Scientist: The target is the chaperone NapD from Rhodoferax sp., or possibly one domain of it. The site is a face of beta strands with an adjoining loop, and the binder is a helical minibinder of 91 residues.

Target sequence: MNISSAIVYAKPLHEARLLRQLKELPGVEIHANTDDGRLIVTLECDNDVQAVDLYKTIEHLPGALSVAMIFQQTEPNPEQELTPCK

Starting binder: SKSRRRELKELLIILALLKAMELSGLPEEVRERIEEFERMLREAAEEEDPEEAIEELIELAREILEDAADVDEEQRIKIVNAARIILRRLQ

Here is the predicted structure of the unmutated complex.
């Protein structure tokens, strides 16, 4: 499991377009937007490869100017981390 | 565990919100506290038992948001409010 947070910068006048594009992507959650075209998002993926692919997908969205990765956390296989109550 | 993963996820969101505030022109002292928060979060994510670090991060975030809320700026207010909602869930 990979979870990361990022700031996505919208192209001028394309903020609404970018919002719609991001809402269509599985694993992307929008937490805030600013009036100056910045969107605060999290990316939640099954593994690091999918996280890289999702990041690149967002970076190439027609409404996106750029993406700044703020922080990421990788967890081992979730099934191996599931423990009974202890 | 589930609780630790959820807490770390919410702290990651808070960090991204704090970083967005830096671009709106914060006092130097507030920016330094955001850098401290980022460093502490990075260290906590690597710890086997991060419970104390997470509690310190929650308190530091609260202090940063109080200082940032005193500056009258529309963009910052949106960010502060979003971060406060998330922080409330960590308590």
């Amino acid at each position: 499991m990979n979870i990361s947070s990022a700031i996505v910068y919208a192209k001028p006048l394309h903020e609404a377009r970018l919002l719609r594009q991001l809402k269509e992507l599985p694993g992307v959650e929008i937490h805030a937007n600013t009036d100056d075209g910045r969107l605060i998002v999290t990316l939640e993926c099954d593994n690091d490869v999918q996280a890289v692919d999702l990041y690149k997908t967002i970076e190439h969205l027609p409404g996106a100017l750029s993406v700044a990765m703020i922080f990421q956390q990788t967890e081992p296989n979730p099934e191996q981390e599931l423990t009974p109550c202890k | 565990s589930k609780s630790r993963r959820r807490e770390l996820k919410e702290l990651l969101i808070i960090l991204a919100l704090l970083k967005a505030m830096e671009l709106s022109g914060l006092p130097e002292e507030v920016r330094e506290r955001i850098e401290e928060f980022e460093r502490m979060l990075r260290e906590a994510a690597e710890e086997e038992d991060p419970e104390e670090a997470i509690e310190e991060l929650i308190e530091l975030a609260r202090e940063i948001l109080e200082d940032a809320a005193d500056v009258d700026e529309e963009q910052r207010i949106k960010i502060v409010n979003a971060a406060r909602i998330i922080l409330r869930r960590l308590q």

Colleague: Every structure we discuss, and every gain, loss or unchanged result, is a computational estimate rather than a measurement. Each trial edits the best design so far, and only improvements carry forward.

Scientist: Arg42, in the binder's second helix, rests against the target's Phe71. Were the binder to carry arginine 42 to histidine, how would it fare?

Colleague: Likely on par with the starting design, so arginine stays. Histidine also touches Phe71, which suggests that either side chain can supply this contact.

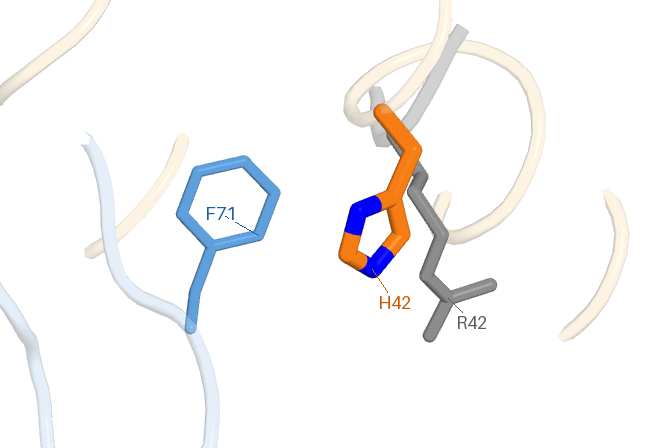
Arginine 42 to histidine beside target Phe71, with the old side chain gray, the new one orange and the target blue. Throughout, dashed lines are the polar contacts of just the one model drawn; some don't hold up in repeat predictions, and the text doesn't count them.

Scientist: Ile79, in the binder's fourth helix, touches the target's Thr34. Should I worry about isoleucine 79 to leucine?

Colleague: No, it is predicted to enhance binding, and it carries forward. Leucine still meets Thr34, and its different branching may settle the helix better. Binder Ala20 gains contact with target Ile40, and binder Gln75 hydrogen bonds to the backbone of target Asp35 while leaving Asp36. Binder Arg5 loses its salt bridge to target Glu75.

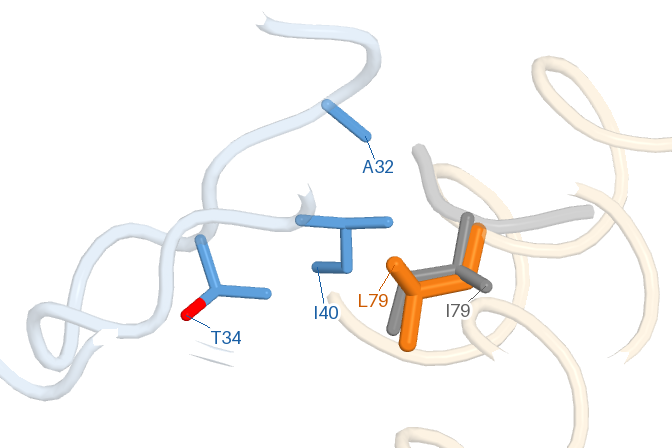
Isoleucine 79 to leucine, with target Ala32, Thr34 and Ile40.

Scientist: Arg5, in the binder's first helix, now lies against the target's Met1 and Glu75. Is binding lost with arginine 5 to tryptophan?

Colleague: No, it is predicted to be preserved, though without a gain the edit isn't kept. Tryptophan touches target Ile3, Gln73, Thr74 and Glu75, and hydrogen bonds to Glu75. Extra contact at this end of the helix apparently adds little.

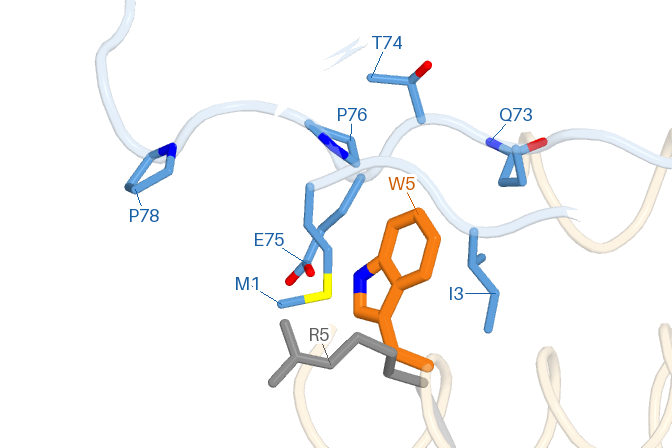
Arginine 5 to tryptophan, with target residues including Met1, Ile3, Gln73, Thr74 and Glu75.

Scientist: Further along that helix, Ala20 touches target Ile40, and its backbone hydrogen bonds to target Arg38. How would alanine 20 to valine fare?

Colleague: Likely far worse than the best design so far. Valine reaches target Ile7 but gives up both earlier contacts, and binder Leu15 and Arg42 lose their hold on target Ile70. A branched side chain probably keeps the helix from lying close to the strands.

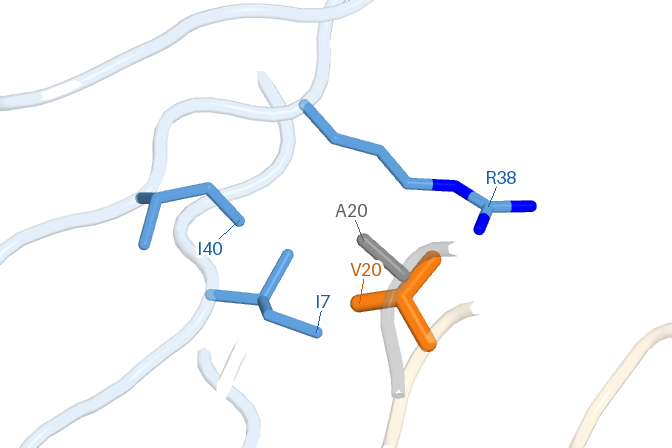
Alanine 20 to valine, with target Ile7, Arg38 and Ile40.

Scientist: Gln75, in the binder's fourth helix, touches target Thr34 and Asp35, hydrogen bonding to both the side chain and backbone of Asp35. Is glutamine 75 to asparagine cause for concern?

Colleague: No, binding is expected to improve, and the edit joins Leu79. Asparagine keeps the Thr34 contact and the bond to the Asp35 backbone. Being shorter, it may make that bond with less flexibility to give up.

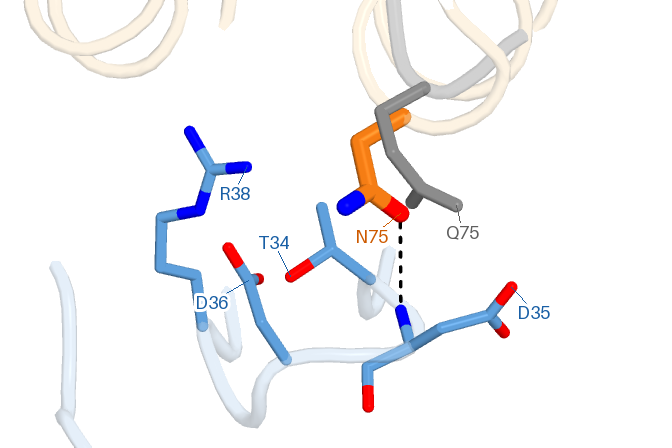
Glutamine 75 to asparagine, with target Thr34, Asp35, Asp36 and Arg38.

Scientist: The backbone of Ala45, in the binder's second helix, hydrogen bonds to target Gln73. Does alanine 45 to valine cost binding?

Colleague: Yes, predicted binding declines steeply. Valine presses against target Phe71 and Gln73, but the hydrogen bond goes, as does the one from binder Arg42 to the backbone of target Ile70. The added bulk seems to prop this helix away.

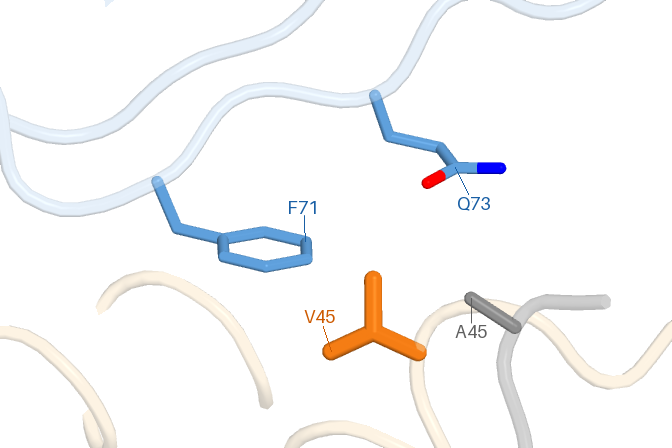
Alanine 45 to valine, with target Phe71 and Gln73.

Scientist: Ile13, in the binder's first helix, sits against target His31 and Thr42. How would a binder with isoleucine 13 to asparagine compare?

Colleague: It would likely do far worse. The prediction finds no reliable placement for it, so there are no new contacts to describe. Plausibly, a polar amide is a poor substitute for a hydrophobic side chain covering these strands.

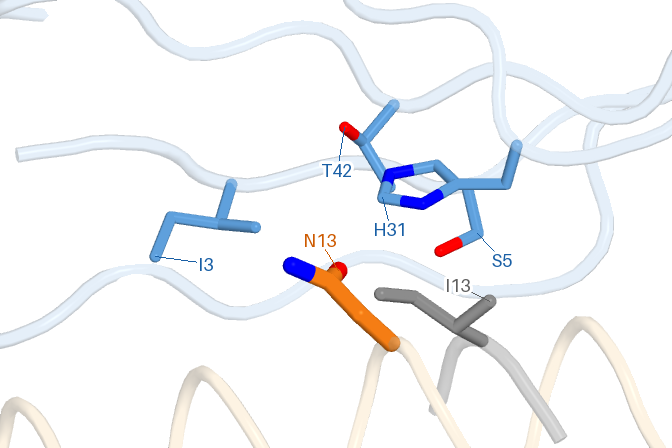
Isoleucine 13 to asparagine, with target Ile3, Ser5, His31 and Thr42.

Scientist: Binder Ala20 now touches target Ile7 as well as Ile40, and still bonds to Arg38. Should I be uneasy about alanine 20 to isoleucine?

Colleague: Yes, binding is predicted to worsen greatly. Isoleucine meets target Ser5, Ile40 and Ile70, but the binder shifts, and its Leu12 loses a backbone hydrogen bond to Ser5. As with valine, the space appears too tight for a branched residue.

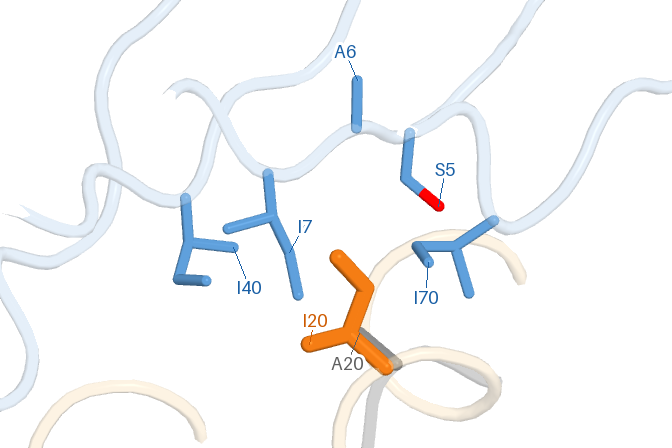
Alanine 20 to isoleucine, with the old binder overlaid on the new pose near target Ser5, Ile7, Ile40 and Ile70.

Scientist: Binder Arg42 currently touches target Phe71 and bonds to the backbone of Ile70. Is binding lost with arginine 42 to tryptophan?

Colleague: Yes, the computed decline is large. Tryptophan contacts target Phe71 and Gln73 without that bond, while binder Leu12 and Ile13 part from target Ser5 and Thr42, respectively. Since histidine is tolerated in the starting design, the larger ring may be the trouble, more than the missing charge.

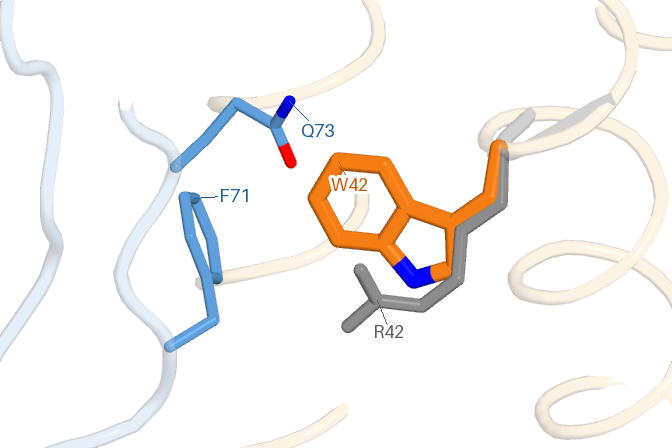
Arginine 42 to tryptophan, with the old binder overlaid on the new pose near target Phe71 and Gln73.

Scientist: Binder Asn75 touches target Thr34 and bonds to the Asp35 backbone. Where would asparagine 75 to histidine leave the design?

Colleague: Likely behind the best design so far. Histidine lies against target Asp35 and Asp36 instead, and binder Lys78 gains a bond to the backbone of target Asn33. The ring probably cannot reproduce the hydrogen bonding geometry of the small amide.

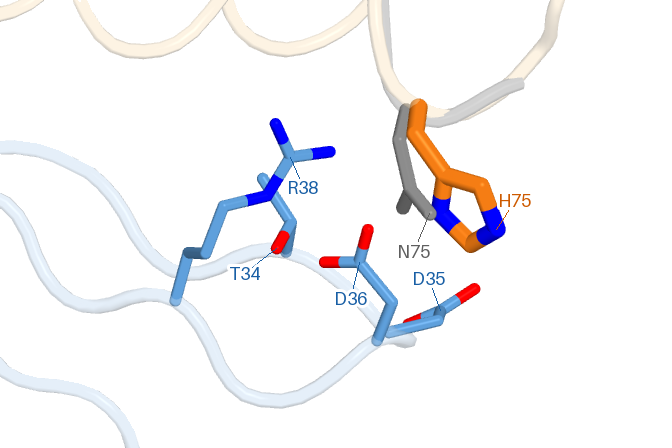
Asparagine 75 to histidine, with target Thr34, Asp35, Asp36 and Arg38.

Scientist: Glu22, in a binder loop, has no consistent contact with the target. Should glutamate 22 to valine worry me?

Colleague: Yes, predicted binding is much worse, and no dependable bound arrangement emerges. The contacts don't explain this. Valine might disturb the loop's shape, but that is a guess.

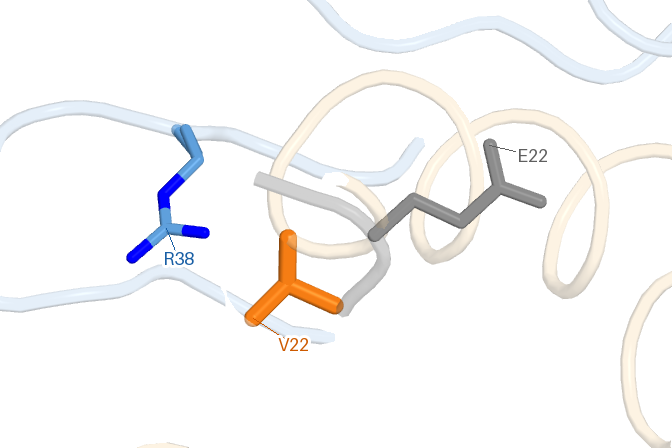
Glutamate 22 to valine, with the variant overlaid on the earlier pose near target Arg38.

Scientist: Back to binder Ile13, against target His31 and Thr42. Does binding suffer with isoleucine 13 to histidine?

Colleague: Yes, it is expected to fall sharply, and again the binder cannot be placed with confidence. Together with asparagine, this suggests that the patch needs an aliphatic side chain and takes polar ones poorly.

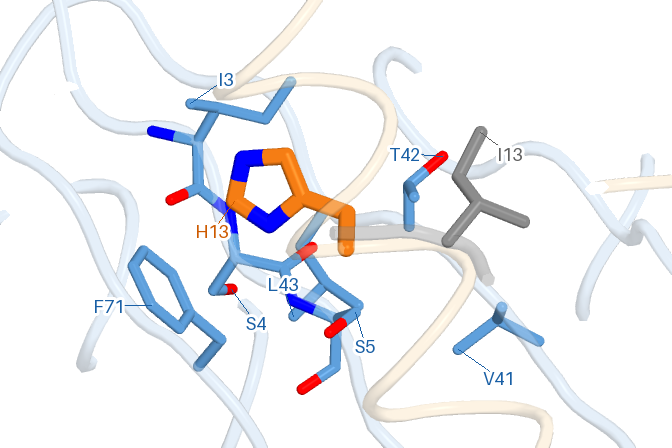
Isoleucine 13 to histidine, with the variant overlaid on the earlier pose near target Ile3, Ser5, Thr42 and Phe71.

Scientist: Leu41, in the binder's second helix, leans on target Phe71. Were the binder to carry leucine 41 to phenylalanine, how would it do?

Colleague: Likely worse. The new ring still touches Phe71, but binder Leu15 no longer does. Binder Leu12 also loses its bond to target Ser5, and binder Ile13 its contact with target Thr42. The ring may be crowding the first helix out of position.

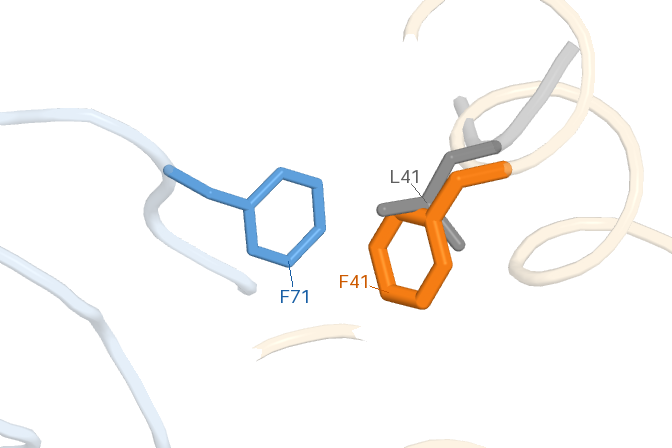
Leucine 41 to phenylalanine, with target Phe71.

Scientist: Leu12, in the binder's first helix, touches target Ile3, Ser5 and Phe71, and its backbone bonds to Ser5. Should I fear for binding with leucine 12 to aspartate?

Colleague: Yes, it is predicted to weaken. Aspartate hydrogen bonds to Ser5 and touches Phe71, but leaves Ile3. New contacts elsewhere, including binder Leu23 against target Arg38, apparently cannot repay the cost of putting a charge in a largely hydrophobic patch.

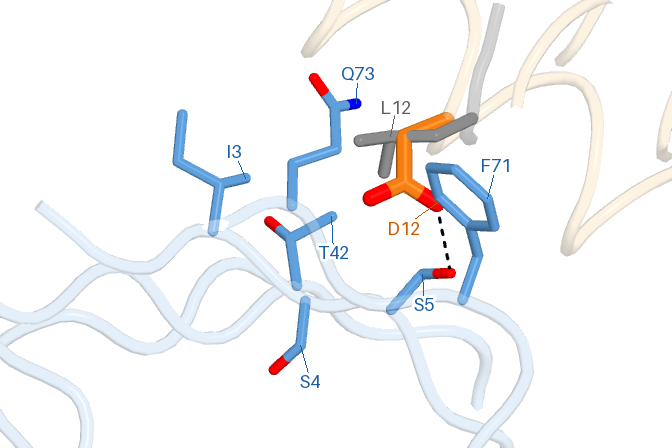
Leucine 12 to aspartate, with target Ile3, Ser4, Ser5, Thr42, Phe71 and Gln73.

Scientist: Take binder Ala45 again, with its backbone bond to target Gln73. Is binding lost with alanine 45 to isoleucine?

Colleague: Yes, modelled binding drops a long way. Isoleucine touches target Phe71, the bond disappears and the binder shifts, taking its Leu41 off Phe71 and its Ala20 off target Ile40. Like valine, it looks too bulky for so close an approach.

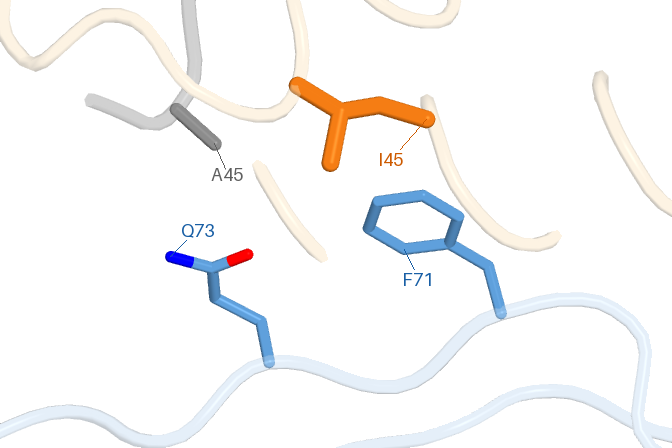
Alanine 45 to isoleucine, with target Phe71 and Gln73.

Scientist: And at binder Leu41, against target Phe71, how would leucine 41 to tyrosine compare with the best design so far?

Colleague: Likely far worse. Tyrosine keeps the Phe71 contact, but binder Leu12 loses its bond to target Ser5, and binder Ala16 leaves target Ile70. Both aromatic replacements seem to unseat the first helix, and tyrosine's hydroxyl may be harder still to accommodate.

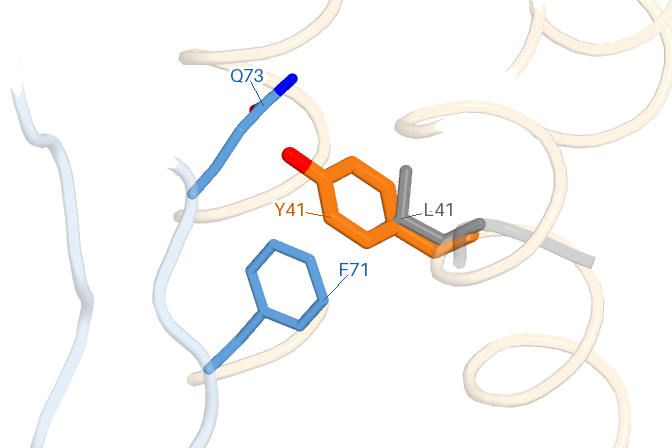
Leucine 41 to tyrosine, with target Phe71 and Gln73.

Scientist: Leu17, in the binder's first helix, contacts target Ile40. Is leucine 17 to tyrosine anything to worry about?

Colleague: Yes, binding is predicted to be much poorer. Tyrosine still meets Ile40, but the binder moves. Its Arg4 gains a salt bridge to target Glu75, while its Lys9, Leu12 and Ala20 lose packing against target Ile3, Ser5 and Ile40, respectively. The larger side chain probably levers the helix out of place.

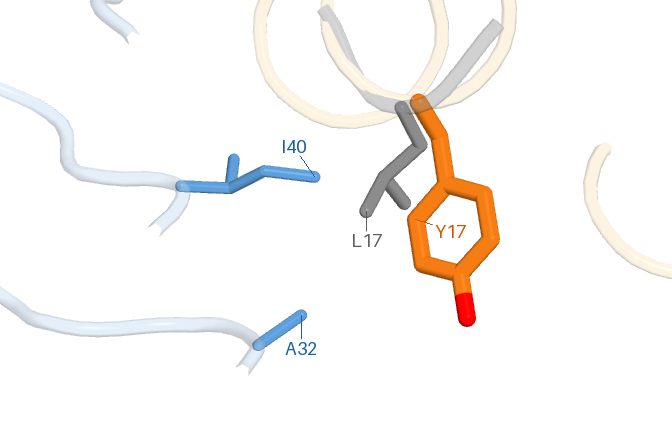
Leucine 17 to tyrosine, with target Ala32 and Ile40.

Scientist: Binder Leu12 still sits among target Ile3, Ser5 and Phe71. Is binding lost with leucine 12 to methionine?

Colleague: No, the prediction is a gain, and the edit is kept. Methionine touches target Ile3, Ser4 and Phe71 and preserves the backbone bond to Ser5. Binder Lys78 also bonds to the backbone of target Asn33, but poorer variants show that too. The likelier reason is a flexible, nonpolar chain that follows the strand surface.

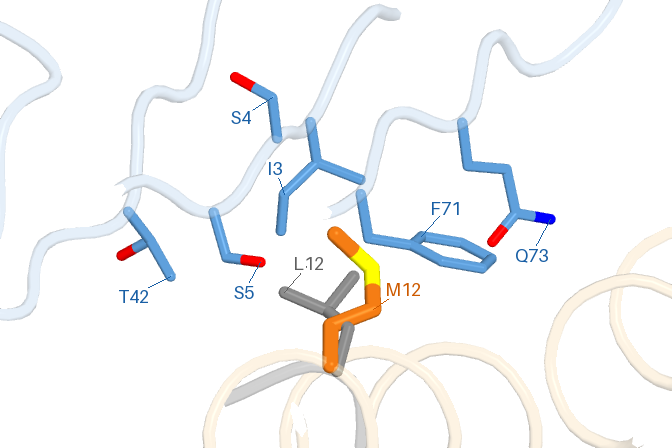
Leucine 12 to methionine, with target Ile3, Ser4, Ser5, Thr42, Phe71 and Gln73.

Scientist: Which design comes out best overall?

Colleague: The one combining isoleucine 79 to leucine, glutamine 75 to asparagine and leucine 12 to methionine. It is predicted to bind far better than the start, and its interface is modelled with confidence.

Final binder: SKSRRRELKELMIILALLKAMELSGLPEEVRERIEEFERMLREAAEEEDPEEAIEELIELAREILEDAADVDEENRIKLVNAARIILRRLQ

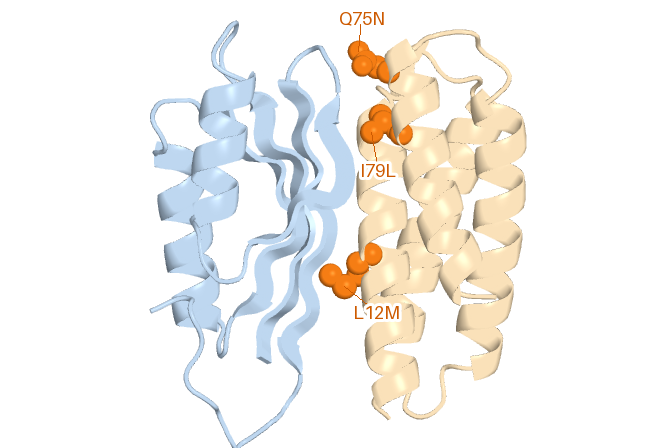
The whole final complex, with the target pale blue, the binder pale orange and the changed side chains Met12, Asn75 and Leu79 as orange spheres.

Scientist: So what does this target want from a binder?

Colleague: The predictions favor a first helix lying close along the strands, with nonpolar side chains of moderate size. That means Met12 against target Ile3 and Phe71, Ile13 against target His31 and Thr42, and Leu17 against target Ile40. Binder Lys9 adds salt bridges to target Glu29 and Glu44, though no trial tests it.

On the binder's second helix, they favor Leu41 and Arg42 against target Phe71, with histidine apparently tolerated at 42. On the fourth, they favor Leu79 against target Thr34, and a short amide at 75 bonding to the backbone of target Asp35.

They also favor keeping binder positions 20 and 45 as small as alanine, and retaining Glu22 over valine. The things to avoid are polar residues at 13, a negative charge at 12, histidine at 75, and large aromatic rings at 17, 41 and 42. Across this face, a close fit that preserves backbone hydrogen bonds appears to matter more than added bulk.